Designing a minibinder for a HicB-like antitoxin

The binder covers a patch made of strands, neighbouring loops and helical surface on a HicB-like antitoxin domain-containing protein from Colwelliaceae. It is a 64-residue minibinder with two strands and two helices.

Target: MRFPIVLLFNPEKNDYKITVPDMPGCECRAKTMDMGLNEIIAVIESHLSLLAEYSEDIPKASTFETHVSKMEYRGGVWAVVDIDITPFLGKSHKINVTLPELLIKKIDERVATDAEHKTRSGFLATAAINELKNQL

Starting binder: SKYEEYDITDKKGNKVILAGPENSDEVLKDLLKLIKKLAKQTKSEELRKKYEKIIKKVEERLKQ

The two are predicted to dock like this:
């Protein structure tokens, strides 16, 4: 899931405040843009882990365009970070599904050649996450 | 457009976008350091060429 983040430079402290518009309270400070981009990913993952612990929903990802004109983000540097939310969706359960034969064949061909989708179940989970992003 | 975009895609697919002319020279200098680091680290000639174009744009803006 792709979340926008914003880095706001503070010239008095000579550092950045990094925030996540879709996750209030998810923030860090860093001396450089490079450090901030690396650190905020771990902060997001910790935030999502906490939400999962309390059975809270995954925050809906917005686009940076919905926030960029807001006064609080004026002069900010924007980035989009891709977070694998699968670990925060809870425990896995075995389910039985029925799919059209040609679709199964195409899925199996993709998982045989794609490092991102190692298994049929992995492919299906990723596809469901992508379809549900606006609802999760 | 209101925003000047610098598409800096790392190995994880992260993208850095600069918003408008309001970014200070200090921010642009820090961005330049990051882009130069990425250009040295990548093994992809396609990405290196992309970073070199962005480096030129940032350097030209710093001269203004």
């Amino acid at each position: 899931m792709r979340f926008p983040i914003v880095l706001l430079f503070n010239p008095e402290k000579n550092d950045y405040k990094i925030t996540v518009p879709d996750m209030p309270g998810c923030e860090c400070r860093a001396k450089t843009m490079d450090m901030g981009l690396n650190e905020i990913i771990a902060v997001i993952e910790s935030h999502l882990s906490l939400l999962a612990e309390y059975s809270e929903d995954i925050p809906k990802a917005s686009t940076f365009e919905t926030h960029v004109s807001k006064m609080e983000y004026r002069g900010g540097v924007w980035a989009v970070v891709d977070i694998d939310i699968t670990p925060f969706l809870g425990k896995s359960h075995k389910i039985n599904v029925t799919l059209p034969e040609l679709l199964i064949k195409k899925i199996d061909e993709r998982v045989a050649t794609d490092a991102e989708h190692k298994t049929r179940s992995g492919f299906l989970a990723t596809a469901a996450i992508n379809e549900l992003k606006n609802q999760l | 457009s209101k925003y000047e975009e610098y598409d800096i895609t790392d190995k994880k697919g992260n993208k850095v976008i600069l918003a408008g002319p309001e970014n200070s020279d200090e921010v642009l200098k820090d961005l330049l350091k990051l882009i130069k680091k990425l250009a040295k680290q990548t093994k992809s000639e396609e990405l290196r060429k992309k970073y070199e174009k962005i480096i030129k744009k940032v350097e030209e803006r710093l001269k203004q």

All structures and effects here come from comparing computed models, and none is measured.

Is binding tighter or looser after A19Y/L34A?

Result: Far looser, as predicted. The binder's Leu34, in its first helix, rests against the target's Met33 and Asp34, while Ala19, in its second strand, has no steady contact. The variant cannot be placed reliably. Shortening the leucine or crowding in a tyrosine could each be responsible.

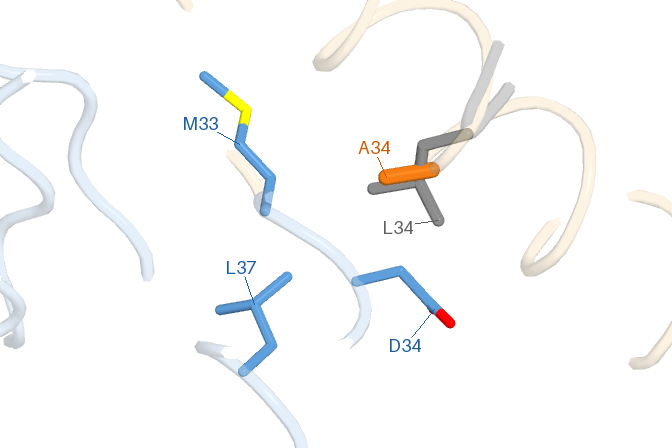
L34A beside the target's Met33, Asp34 and Leu37, with the old side chain gray, the new one orange and target residues blue. Throughout, dashed lines are the polar contacts of just the one model drawn; the text counts only contacts that most of the models share.

If the binder carried K15R, would it bind more strongly?

Result: No, predicted binding stays about the same. In the second strand, lysine grazes the target's Val80. Arginine also brushes Leu37, Asn38, Ile41 and Ala79, but settles firmly against none. The starting design stays.

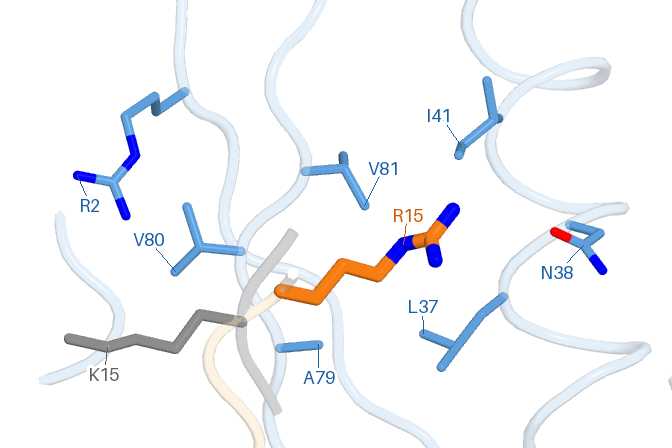
K15R near the target's Leu37, Asn38, Ile41 and Val80.

Does I17L/E22F make this a better binder?

Result: No, it is predicted to be about equal. The binder shifts, and second-strand position 17 goes from skimming the target's Val77, Trp78 and Ala79 to leaning on Phe64. Loop position 22 trades a salt bridge with the target's Arg74 for nonpolar contact with Met33 and Val77. Gains and losses may cancel, and neither substitution is kept.

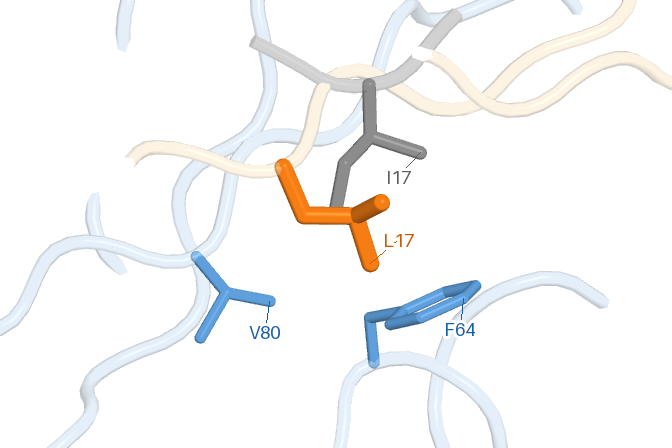
I17L by the target's Phe64 and Val80, with the old binder laid onto the new pose.

Which binds more tightly, the D10N variant or the best design so far?

Result: The variant, by prediction, so D10N is kept. Neither side chain at this first-strand position touches the target steadily, but the binder's Asn23 gains hydrogen bonds to the backbone of the target's Gly75 and Gly76. Removing a negative charge may help indirectly, though the local contacts offer no explanation.

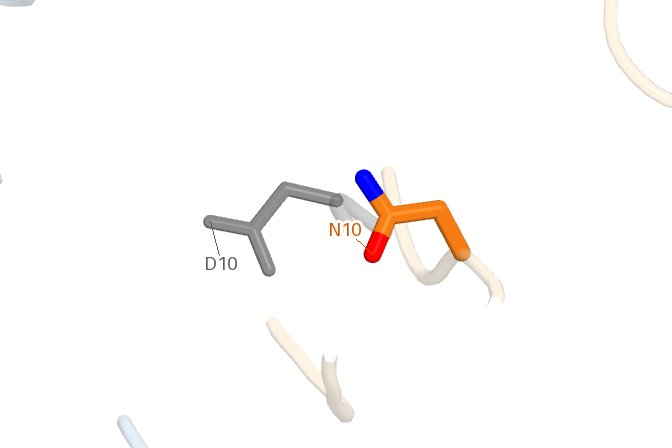
D10N, with the old binder laid onto the new pose and no target residue close enough to draw.

Is N14R/K15F bad news for binding?

Result: No, it is good news in the prediction, and both are kept. These second-strand positions previously made only glancing contacts. Now Arg14 forms a backbone hydrogen bond with the target's Asp82, and Phe15 nestles against Leu37, Ile41 and Val81. The binder's Asn10 and Lys12 also engage the target's Asn38. An aromatic ring plausibly suits that greasy patch better than a charged chain, but the credit is shared.

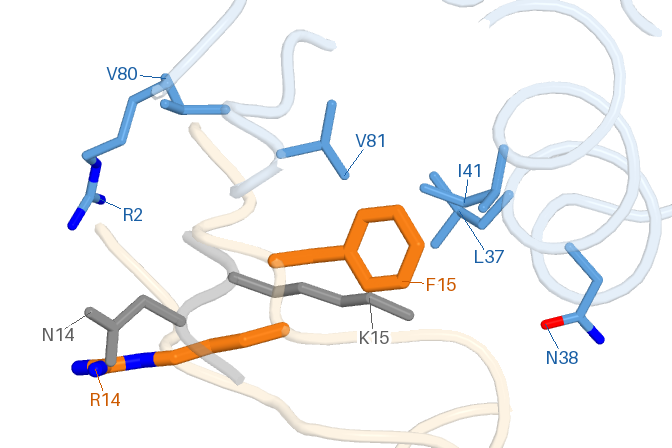
N14R/K15F among the target's Arg2, Leu37, Ile41 and Val81.

Does L18W/D30I represent an improvement?

Result: No, a large predicted regression, with no dependable docking. The binder's Leu18, in the second strand, lies against the target's Phe64 and Trp78 and pairs with the Trp78 backbone. Its Asp30, in the first helix, hydrogen-bonds to the target's Tyr16 and Met33 backbone. Tryptophan may be too bulky, and isoleucine's side chain cannot make those bonds.

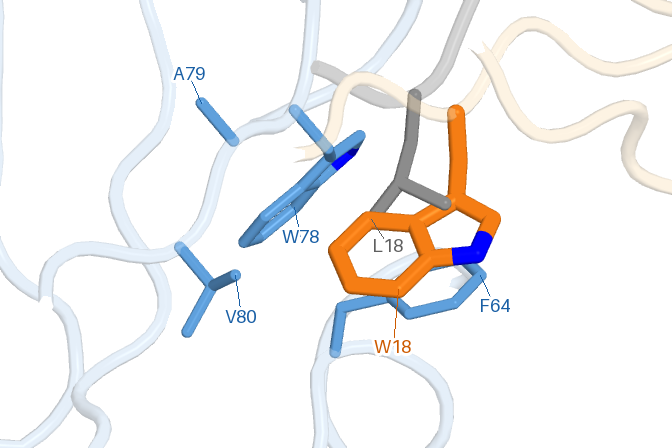
L18W beside the target's Phe64, Trp78 and Val80.

Tighter or looser after I8N/D30Q?

Result: Much looser in the model, which finds no convincing placement. The binder's Ile8, in the first strand, only grazes the target's Leu37, but may support the binder's fold. Glutamine at 30 is polar, yet longer than aspartate and uncharged, so it may fit the target's Tyr16 and Met33 poorly.

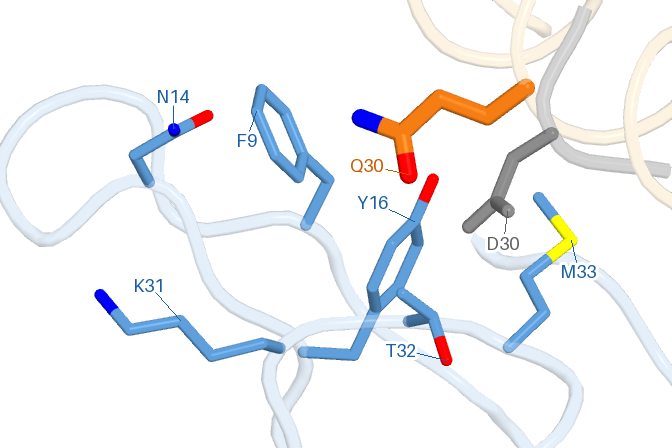
D30Q near the target's Tyr16, Thr32 and Met33.

Would K12S/L34R strengthen binding?

Result: No, it is predicted to weaken sharply, leaving the binding position uncertain. The binder's loop residue Lys12 lies along the target's Asn38 and Ile41, which serine may be too short to reach. Arginine at 34 could in principle pair with the target's Asp34, but gives up leucine's nonpolar fit against Met33.

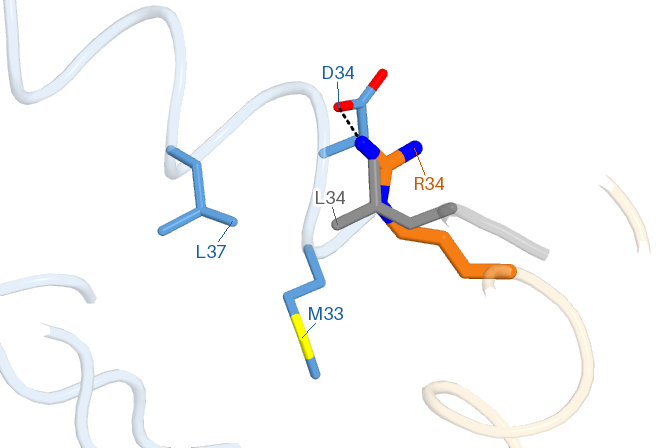
L34R by the target's Met33, Asp34 and Leu37.

Does V16I make a better binder?

Result: No, predicted binding hardly changes, and valine stays. Either residue in the binder's second strand pairs with the target's Val80 through the backbone, a bond that needs no particular side chain.

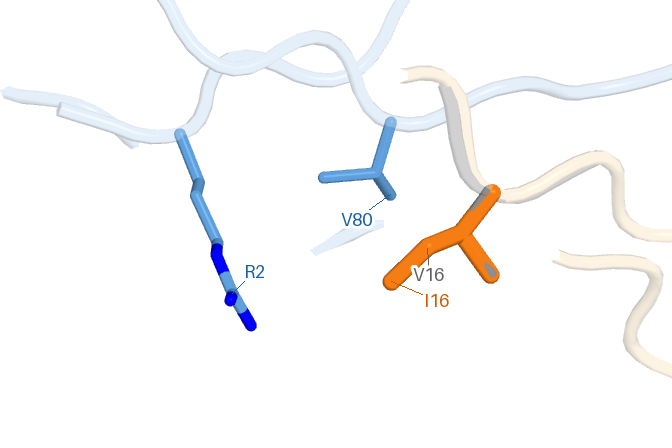
V16I near the target's Arg2 and Val80.

Which binds more tightly, I8Y/R14V or the best design so far?

Result: The best design so far, by a wide predicted margin. Tyr8 presses more firmly on the target's Leu37, and Val14 meets Ile41 and Val81. However, the backbone bond to Asp82 goes, as do the binder's Tyr3, Lys12 and Asn23 contacts with the target's Phe64, Asn38 and Gly76, respectively. The added packing may come at the expense of the wider fit.

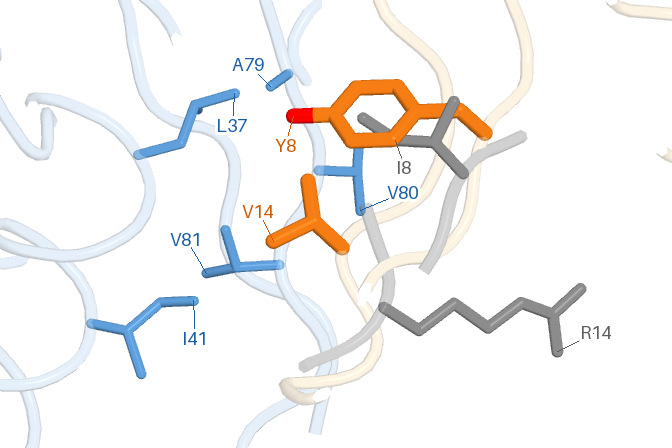
I8Y/R14V near the target's Leu37, Ile41 and Val81.

Is F15L/L34Q bad news for binding?

Result: Yes, very bad news by prediction, and no trustworthy complex emerges. Leucine offers less surface than the binder's Phe15 to the target's Leu37, Ile41 and Val81, while glutamine puts a polar group where the binder's Leu34 meets the target's Met33. Either could cause the loss.

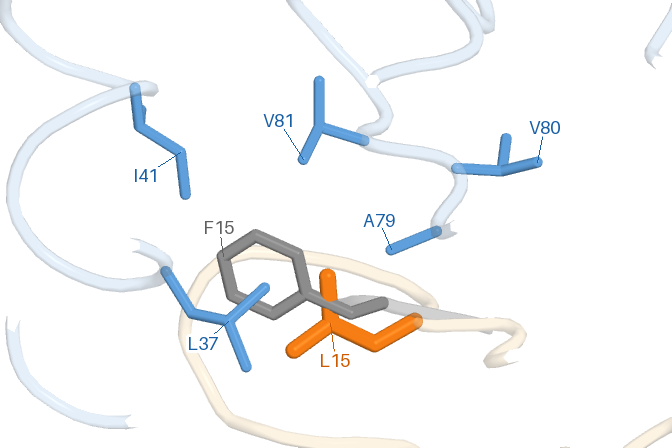
F15L beside the target's Leu37, Ile41 and Val81.

Is I17Q/L34H an improvement?

Result: No, predicted binding is far worse, with no reliable arrangement. The binder's Ile17 lightly touches a largely nonpolar stretch including the target's Met33, Leu37 and Ala79. Both substitutions bring polar groups toward Met33, where burying them is probably costly.

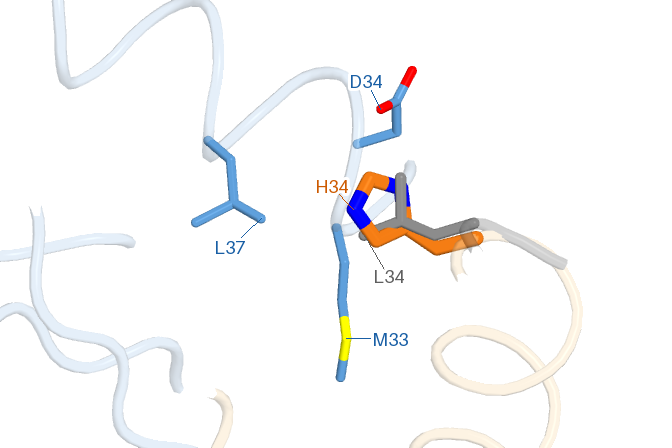
L34H next to the target's Met33, Asp34 and Leu37.

Tighter or looser after G20T?

Result: Looser, in the prediction. This loop glycine has no steady contact, and threonine merely brushes the target's Gly76. The binder's Tyr3 gains a hydrogen bond to the target's Glu65 but leaves Val68, and contacts with Asp82 and Val77 also go. The loop may need glycine's backbone freedom.

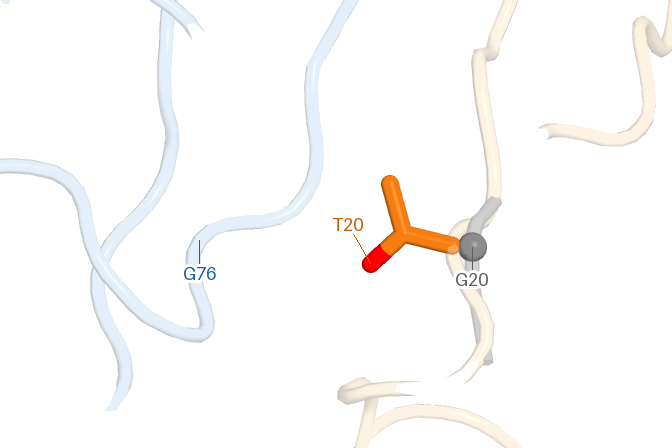
G20T beside the target's Gly76.

If the binder carried N23V/I54Q, would it bind more strongly?

Result: Yes, it is predicted to, and both are kept. Loop position 23 loses its hydrogen bond to the target's Gly76 but stays against Val77, a natural partner for valine. The binder's Val27 gains contact with the target's Tyr16, while Arg14 loses its bond to Asp82. Position 54, in the second helix, has no steady contact before or after, though an indirect contribution remains possible.

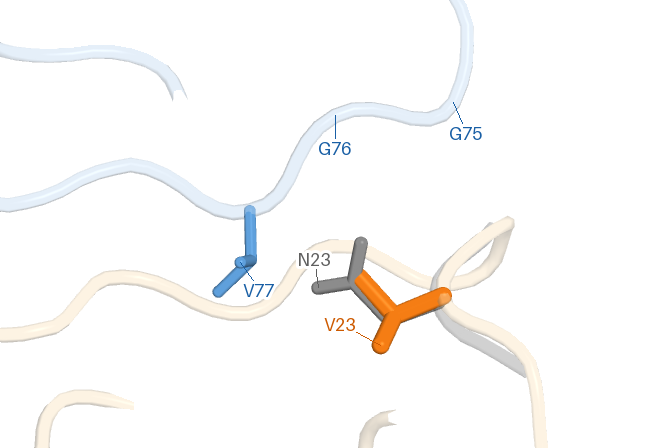
N23V near the target's Gly75, Gly76 and Val77.

Does F15Y/D30N make a better binder?

Result: No, a far worse one by prediction. Tyr15 retains phenylalanine's contacts and adds a hydrogen bond to the target's Asn38. Asn30 still bonds to the target's Tyr16 but loses Thr32 and Met33, and the binder's Val27 slips off Tyr16 and Val77. This points toward position 30, although neither substitution is tested alone.

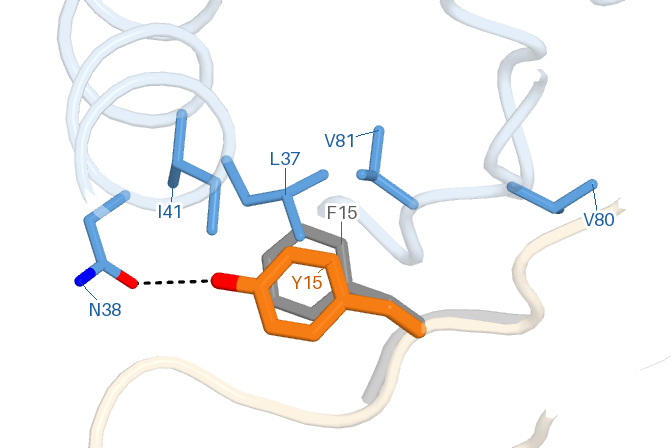
F15Y among the target's Leu37, Asn38, Ile41 and Val81.

Which binds more tightly, V16I/V27A or the best design so far?

Result: Neither, as their predicted binding looks equivalent, so the variant is set aside. Ile16 preserves the backbone pairing with the target's Val80. In the first helix, Val27 sits against the target's Phe9, Tyr16 and Val77, whereas alanine only skims Tyr16, Met33 and Val77. That packing seems dispensable here.

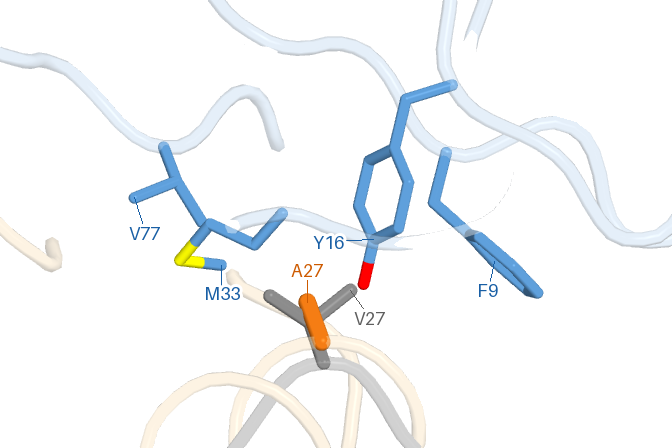
V27A near the target's Phe9, Tyr16, Met33 and Val77.

The best design overall carries D10N/N14R/K15F/N23V/I54Q. It has a confidently modelled interface and is predicted to bind far better than the start.

Final binder: SKYEEYDITNKKGRFVILAGPEVSDEVLKDLLKLIKKLAKQTKSEELRKKYEKQIKKVEERLKQ

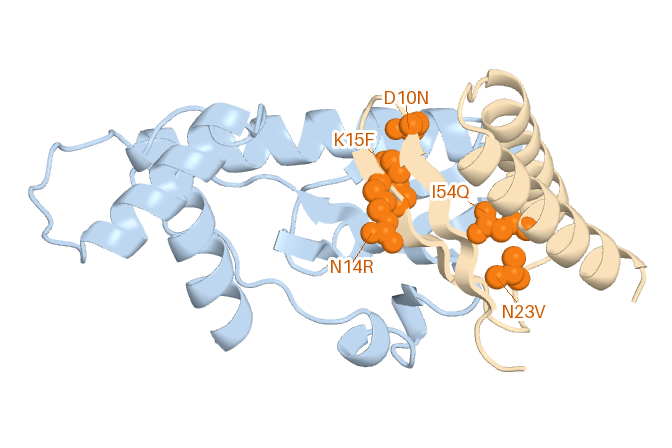
The final complex, with the target pale blue, the binder pale orange and side chains that differ from the start as orange spheres.

What does this target want from a binder?

The predictions favor a strand that pairs with the target's Val80 and Trp78 through binder positions 16 and 18, with valine or isoleucine at 16. Nonpolar side chains flank this pairing: the binder's Phe15 against the target's Leu37, Ile41 and Val81, Leu18 against Phe64 and Trp78, and Val23 against Val77. The models also prefer asparagine to aspartate at binder position 10, and glycine to threonine at 20.

On the binder's first helix, they favor Asp30 for hydrogen bonds to the target's Tyr16 and Met33 backbone, and Leu34 for covering Met33. Every design replacing either fares far worse, though always alongside another substitution. Salt bridges from the binder's Glu22 and Lys37 to the target's Arg74 and Asp34 complete the interface. The predictions argue against small or polar residues at binder position 34, giving up aspartate at 30, and adding bulk or contacts that disturb the surrounding fit.